The target is a DUF302 domain-containing protein from Betaproteobacteria.

Target sequence: MAHLNTLRSIAAGLAFGLAAFSVHAAGNSGLPEIRTINSLQPFDTVVQQLEKSITENKMGLVAQASASKGAASKGIKIPGNAVLMVFRPDFAVRMLKASVAAGIEAPLRIYVTENADGTTSVSYRTPSVVFSPYRNSELDKLASELDPIFERIVGDAVQGR

Starting minibinder: SMEEALEEIMEEYREYAKEKGKNLPSPLDVLLDFLEKYAEKYENPENNKLFFMFMQEKIEELQ

Backbone model:
């Protein structure tokens, strides 16, 4: 019966290990299809650099929505939050010709959040990830053209270029 | 205004559909033909929103 303490120690170790792994797995459940890039720059700066980068990479900023801007207009402060909606009419036509159902995916979205430490996260699904479920070779071709464009848009914005 | 600009593209589309609609297999094909012809007109970043508002409204009507 001296082994009862050993069993309790092993169980406690497993419980801590499982809890730590579960917390890390919850971070791992950061949805494997979402790409997240971090920047040391503040939220408003990264948003402005994204707006510039979208235009410089010949894409359209179709719309922008911000829960934090909406809250601020009512005197309520929340961490920075914005969705930039990005596409271009010629790509939209190619997409619809391939699949009308894929129209729900346009415009594509880049999500920006302010972190507690004042840094910024930029998140998006690549065009290939967005369109691959449609199992359509023309959409896959379109996505392969869009992938490097979105990578440049986000990369330039987070680097301050 | 955005509403006025949207109504103008709606009117352009109605005239296009009247002229081209009898020669294409479906209302969807007419819409796609129009969007392709007019995409370059609205590729200016400031006008992108108008194009997508029109596109989404028409797709919803057809479904």
């Amino acid at each position: 019966m001296a082994h009862l303490n050993t069993l309790r120690s092993i169980a406690a170790g497993l419980a801590f290990g499982l809890a730590a792994f579960s917390v890390h797995a919850a971070g791992n459940s950061g949805l494997p299809e979402i790409r997240t890039i971090n920047s040391l720059q503040p939220f408003d700066t990264v948003v402005q650099q994204l707006e510039k980068s979208i235009t410089e990479n010949k894409m359209g900023l179709v719309a922008q929505a911000s829960a934090s801007k909406g809250a601020a207009s009512k005197g309520i402060k929340i961490p920075g939050n914005a969705v930039l909606m990005v596409f271009r009419p010629d790509f939209a036509v190619r997409m619809l010709k391939a699949s009308v159902a894929a129209g729900i995916e346009a415009p594509l979205r880049i999500y920006v959040t302010e972190n507690a430490d004042g840094t910024t996260s930029v998140s998006y699904r690549t065009p290939s990830v967005v369109f691959s479920p449609y199992r359509n070779s023309e959409l896959d071709k379109l996505a392969s053209e869009l992938d490097p464009i979105f990578e440049r848009i986000v990369g330039d914005a987070v680097q301050g270029r | 205004s955005m509403e006025e600009a949207l109504e103008e593209i709606m009117e352009e589309y109605r005239e296009y559909a009247k002229e081209k609609g009898k020669n294409l297999p479906s209302p969807l094909d007419v819409l796609l033909d129009f969007l392709e012809k007019y995409a370059e007109k609205y590729e200016n970043p400031e006008n992108n929103k108008l194009f997508f508002m029109f596109m989404q409204e028409k797709i919803e009507e057809l479904q």

Nothing here has been tested at the bench: all structures and effects on binding come from a model.

What happens when the binder takes p.Glu36Lys in helix 2 and p.Phe52Leu in helix 3? Predicted binding is far weaker, and the candidate has no reliable pose. Binder Glu36 forms a salt bridge with target Lys97, which a lysine would probably repel. Binder Phe52 lies against target Val62, Phe87, Arg88, Pro89 and Ala92, a patch that the smaller leucine may underfill.

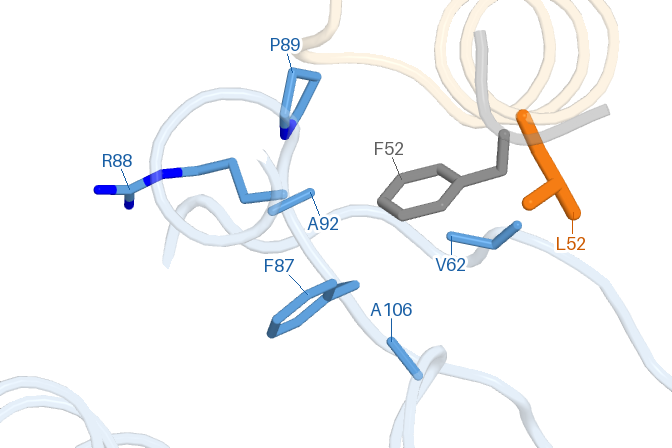
Binder p.Phe52Leu near target Val62, Phe87 and Pro89, with the old side chain gray, the new one orange and target residues blue. These views use one predicted model apiece and draw its polar contacts as dashes; the description keeps to bonds found in a majority of the models.

How do p.Lys49Ile and p.Phe51Val, both in helix 3, fare? They are expected to reduce affinity sharply, and the placement becomes uncertain. Binder Lys49 only grazes target Val62, but Phe51 rests on target Pro89. Aromatic rings stack well against proline, and valine offers much less surface.

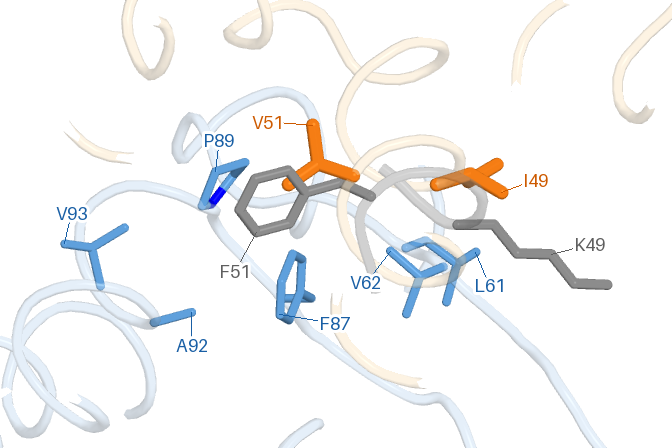
Binder p.Phe51Val and p.Lys49Ile near target Val62 and Pro89.

What about p.Leu32Gly with p.Ala39Ser in helix 2? This candidate is predicted to bind much worse, with no dependable pose. Glycine removes the side chain that meets target Leu96 and Lys97 and may loosen the helix. Serine puts a polar group where alanine touches target Pro89.

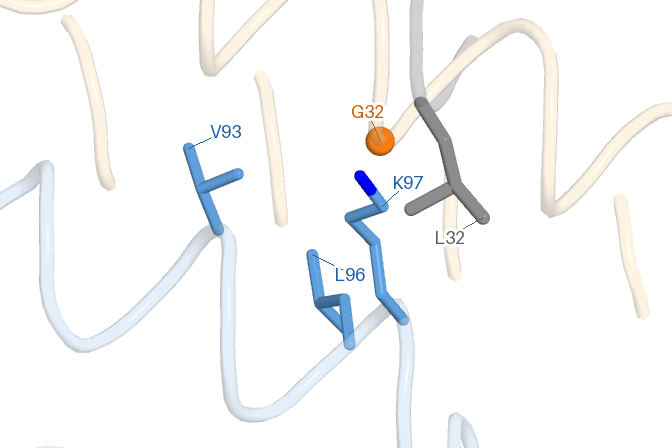
Binder p.Leu32Gly near target Val93, Leu96 and Lys97.

How does the same helix respond to p.Leu35Phe and p.Ala39Tyr? The pair is predicted to impair binding severely, and no clear pose emerges. Binder Leu35 just brushes target Val93 and Leu96, while Ala39 already reaches target Pro89, so two added rings may crowd the interface.

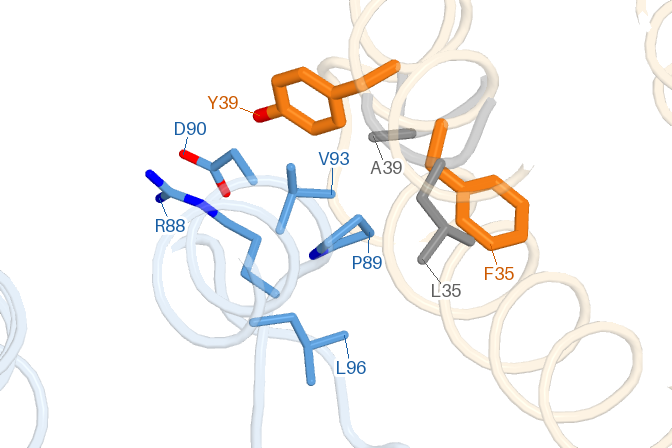
Binder p.Ala39Tyr and p.Leu35Phe near target Pro89, Val93 and Leu96.

What if p.Phe52Leu is paired with p.Leu28Phe in helix 2? The candidate is far inferior by the score and cannot be placed with confidence. A ring may fit poorly where binder Leu28 meets target Val100. Both candidates with Leu52 fall steeply, which casts suspicion on that substitution without isolating it.

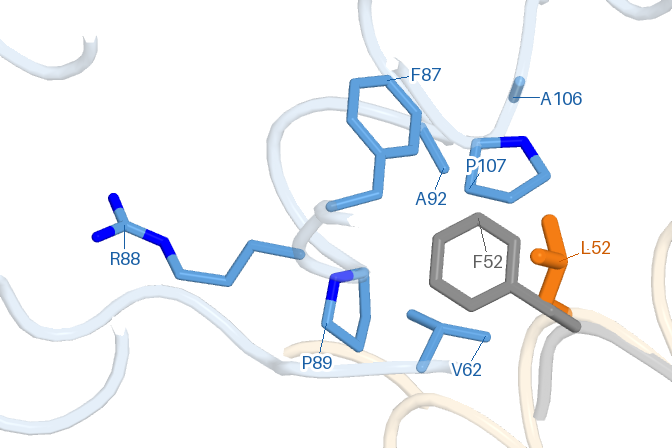
Binder p.Phe52Leu near target Phe87, Pro89 and Ala92.

What comes of p.Glu36Tyr together with p.Asn48Tyr, in the loop before helix 3? Predicted binding is weaker, and the pose is unresolved. Tyrosine cannot keep the salt bridge to target Lys97. It is also a bulky replacement for binder Asn48, which hydrogen-bonds to the backbone of target Phe87 and touches Pro89.

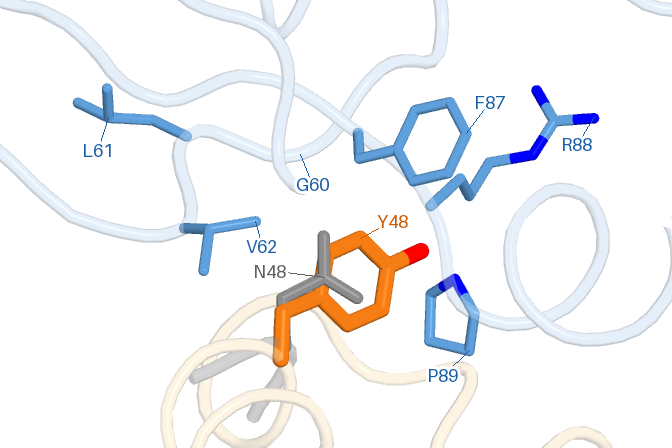
Binder p.Asn48Tyr near target Phe87, Arg88 and Pro89.

What do the neighboring substitutions p.Phe51Lys and p.Phe52Tyr do? They are expected to reduce affinity greatly, leaving no trustworthy pose. One puts a charge in place of the ring on target Pro89, and the other adds a hydroxyl at the patch around target Phe87. Either could disturb this largely nonpolar packing.

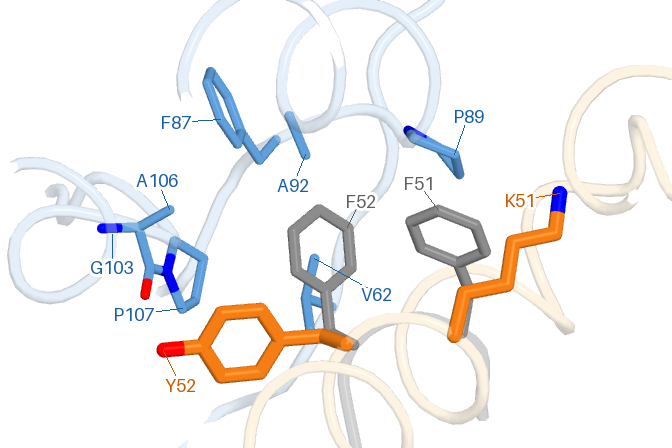
Binder p.Phe52Tyr and p.Phe51Lys, overlaid on the earlier pose, near target Phe87, Pro89 and Ala92.

How does a candidate with p.Glu36Gln, p.Ala39Ile and p.Phe52Ile compare? It is predicted to bind far worse, and its position is uncertain. Glutamine drops the charge that pairs with target Lys97, Ile39 adds bulk beside target Pro89, and Ile52 lacks the broad face of a ring. Their shares of the loss cannot be separated.

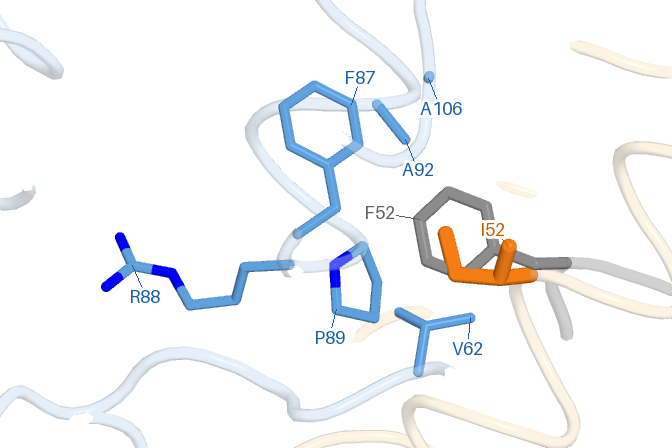
Binder p.Phe52Ile near target Val62, Phe87 and Ala92.

What follows from p.Pro45Asn in the loop and p.Ile59Leu in helix 3? The pair is predicted to improve binding, and this candidate becomes the incumbent. Where proline skims target Leu61, Asn45 lightly touches target Thr55, Met59, Gly60 and Leu61. Binder Leu59 keeps the contact with target Leu96 but loses Val100. The gain may come from a more adaptable loop or from leucine's greater preference for helices.

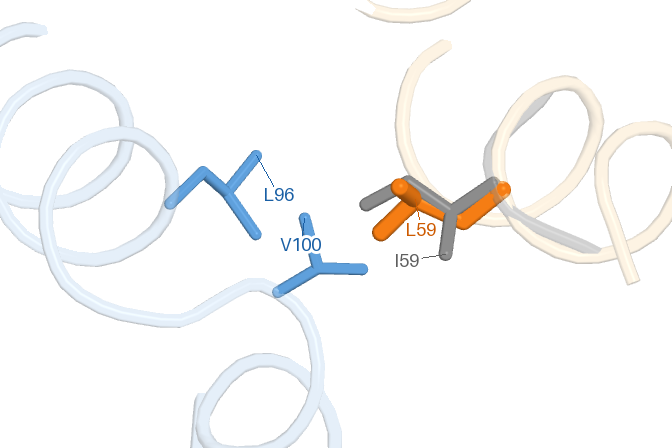
Binder p.Ile59Leu near target Leu96 and Val100.

How does this incumbent respond to the loop substitutions p.Leu24Pro and p.Asn48Met? Predicted binding is much weaker, with no settled pose. Binder Leu24 has no lasting target contact, though proline could reshape its loop. Asn48 sits against target Pro89, where a longer, nonpolar methionine may fit badly.

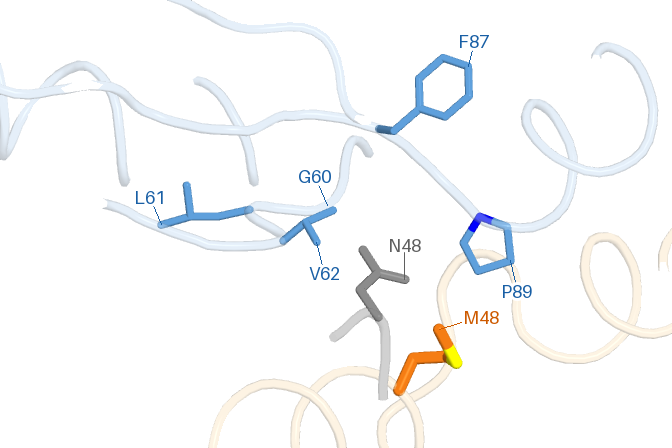
Binder p.Asn48Met, overlaid on the earlier pose, near target Phe87 and Pro89.

And how does it respond to p.Asn45Asp with p.Asn48Ile? This candidate is greatly inferior by the score and lacks a credible pose. Aspartate adds a charge at a light contact near target Leu61. Isoleucine puts a branched, nonpolar group beside target Pro89, and may not support the loop shape that asparagine allows.

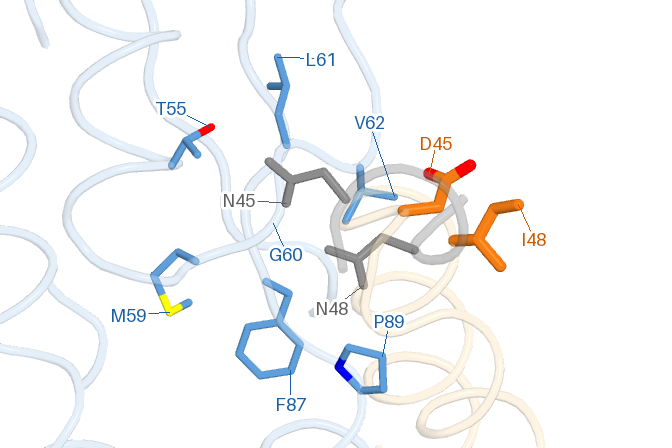
Binder p.Asn48Ile and p.Asn45Asp, overlaid on the earlier pose, near target Thr55, Leu61 and Pro89.

What is the effect of p.Phe51Leu with p.Phe52Tyr? They are predicted to impair binding heavily, and the pose is again in doubt. In the incumbent, binder Phe51 covers target Pro89, Ala92 and Val93. Leucine keeps the nonpolar character but perhaps too little of the shape, and the hydroxyl on Tyr52 may also be responsible.

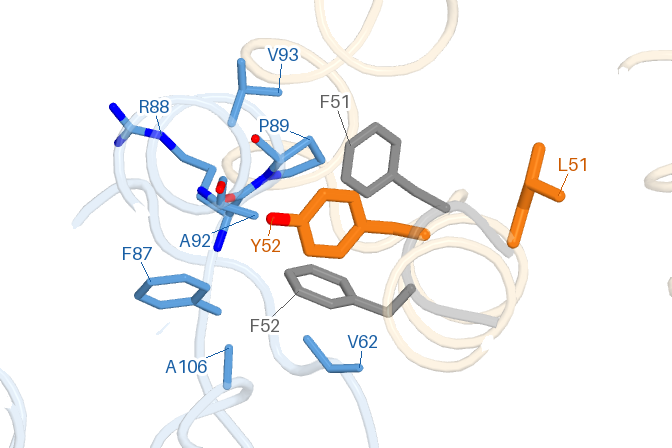
Binder p.Phe52Tyr and p.Phe51Leu, overlaid on the earlier pose, near target Phe87, Pro89 and Val93.

Where do p.Val30Leu and p.Leu32Ile in helix 2, with p.Gln56His in helix 3, lead? The trio is expected to enhance affinity, and all three pass into the new incumbent. Binder residue 30 stays clear of the target, and Ile32 preserves the packing against target Leu96 and Lys97. Gln56 has only slight contact with target Gly103 and Ala106 in the preceding incumbent, whereas His56 hydrogen-bonds to the Ala106 backbone. That bond, which glutamine makes in the starting design, is a plausible but unproven source of the gain.

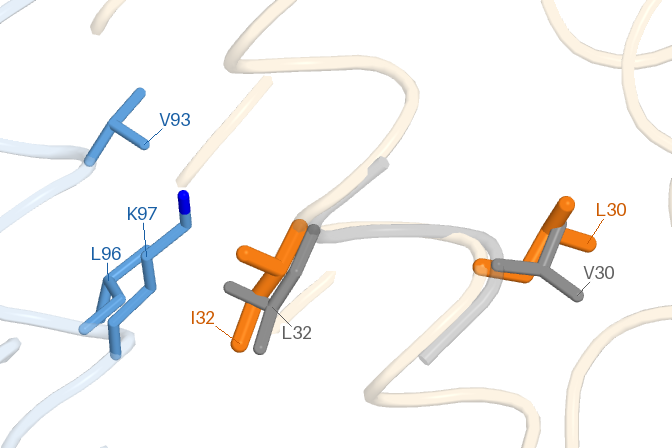
Binder p.Leu32Ile and p.Val30Leu near target Val93, Leu96 and Lys97.

What happens when p.Asn45Asp comes with p.Glu60Ala in helix 3? Predicted binding is about the same, so the incumbent stays. Binder Asn45 now has a hydrogen bond to target Thr55, which aspartate loses, and residue 60 makes no steady contact either way. The bond seems dispensable. This also points toward p.Asn48Ile as the cause of the earlier drop, although the background differs.

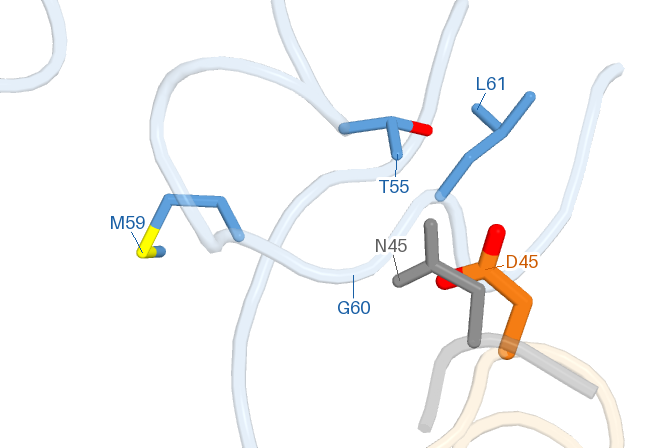
Binder p.Asn45Asp near target Thr55, Met59, Gly60 and Leu61.

What do p.Glu3Phe in helix 1 and p.Tyr42Phe in the loop bring? The candidate is predicted to bind much worse and has no well-defined pose. Binder Glu3 lies against target Leu4, and Tyr42 only grazes target Pro89. These contacts do little to explain so large a loss.

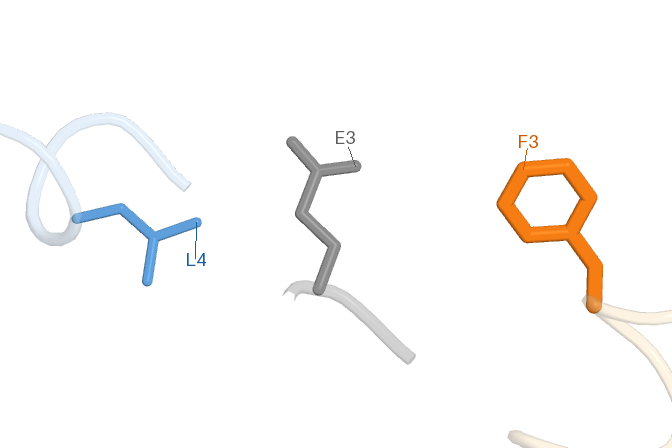
Binder p.Glu3Phe, overlaid on the earlier pose, near target Leu4.

How about p.Tyr42Val with p.Lys49Asp? This candidate is roughly level by the score and is not carried forward. Before and after, binder residue 42 skims target Pro89 and residue 49 skims target Val62. Such marginal positions apparently tolerate a lost ring and a reversed charge.

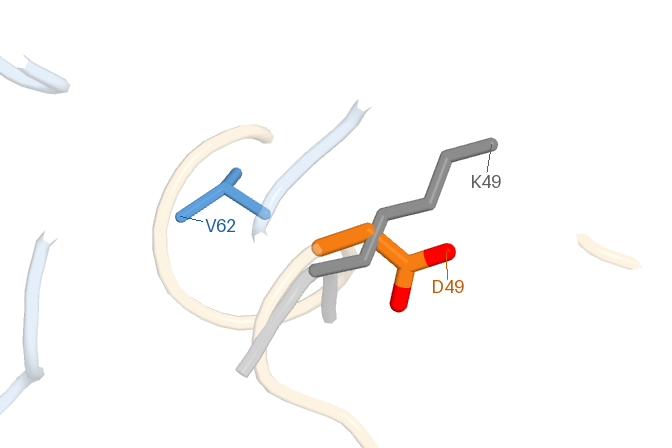
Binder p.Lys49Asp near target Val62.

What results from combining p.Leu35Met and p.Phe52Tyr? The pair is expected to reduce affinity substantially. Binder Met35 settles against target Leu96, which leucine only brushes. Tyr52 keeps target Val62, Phe87 and Ala92, adds Pro107 and hydrogen-bonds to the Arg88 backbone, but gives up packing on Arg88 and Pro89. Binder Glu43 also comes against target Pro89, close to the like-charged Asp90. Lost packing and repulsion may outweigh the new bond.

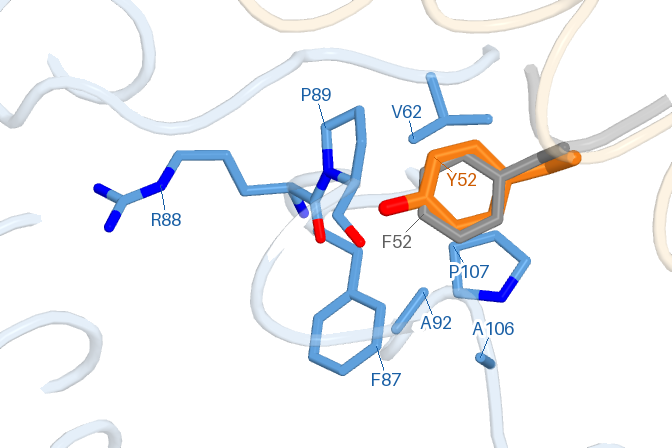
Binder p.Phe52Tyr near target Phe87, Arg88, Pro89 and Pro107.

What do p.Met10Lys in helix 1 and p.Asp29Lys in helix 2 change? Predicted binding is stronger, and the candidate takes over as the incumbent. Neither position holds a steady target contact before or after, so the contacts leave the gain unexplained. An effect on the binder's own fold or overall charge is possible.

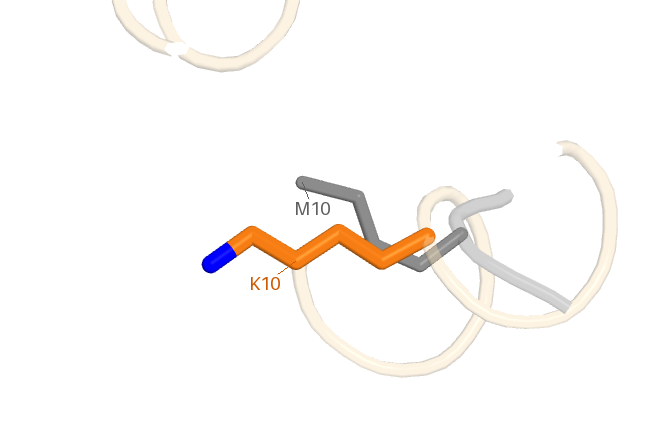
Binder p.Met10Lys, with no target residue near enough to be drawn.

This incumbent is the best design overall, with a confidently modelled interface and predicted binding far stronger than at the start. It carries p.Met10Lys, p.Asp29Lys, p.Val30Leu, p.Leu32Ile, p.Pro45Asn, p.Gln56His and p.Ile59Leu.

Final sequence: SMEEALEEIKEEYREYAKEKGKNLPSPLKLLIDFLEKYAEKYENNENNKLFFMFMHEKLEELQ

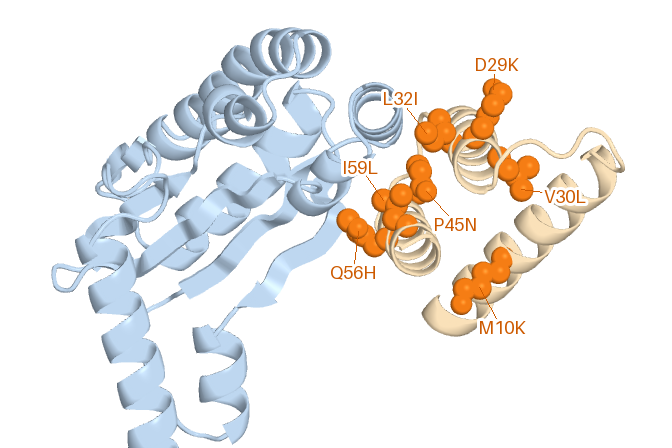
The whole final complex, with the target pale blue, the binder pale orange and side chains that differ from the start as orange spheres.

For this target, the predictions favor phenylalanines at binder positions 51 and 52, covering target Pro89 and Ala92, with Phe52 also reaching target Val62, Phe87 and Arg88. Beside them, they favor a small Ala39 against target Pro89. Along the target's helix they favor flexible or branched nonpolar side chains: binder Leu28 on target Val100, and binder Ile32, Met55 and Leu59 on target Leu96. Three polar contacts complete the interface: binder Glu36 with target Lys97, and binder Asn48 and His56 with the backbones of target Phe87 and Ala106.

The predictions argue against replacing either phenylalanine, even with tyrosine at 52, and against removing the charge at 36, stripping the side chain at 32, enlarging Ala39 or putting a bulky, nonpolar residue at 48. Each of these substitutions comes with others, so the individual blame is inferred. Binder positions 42, 45, 49 and 60 appear to leave more room for variation.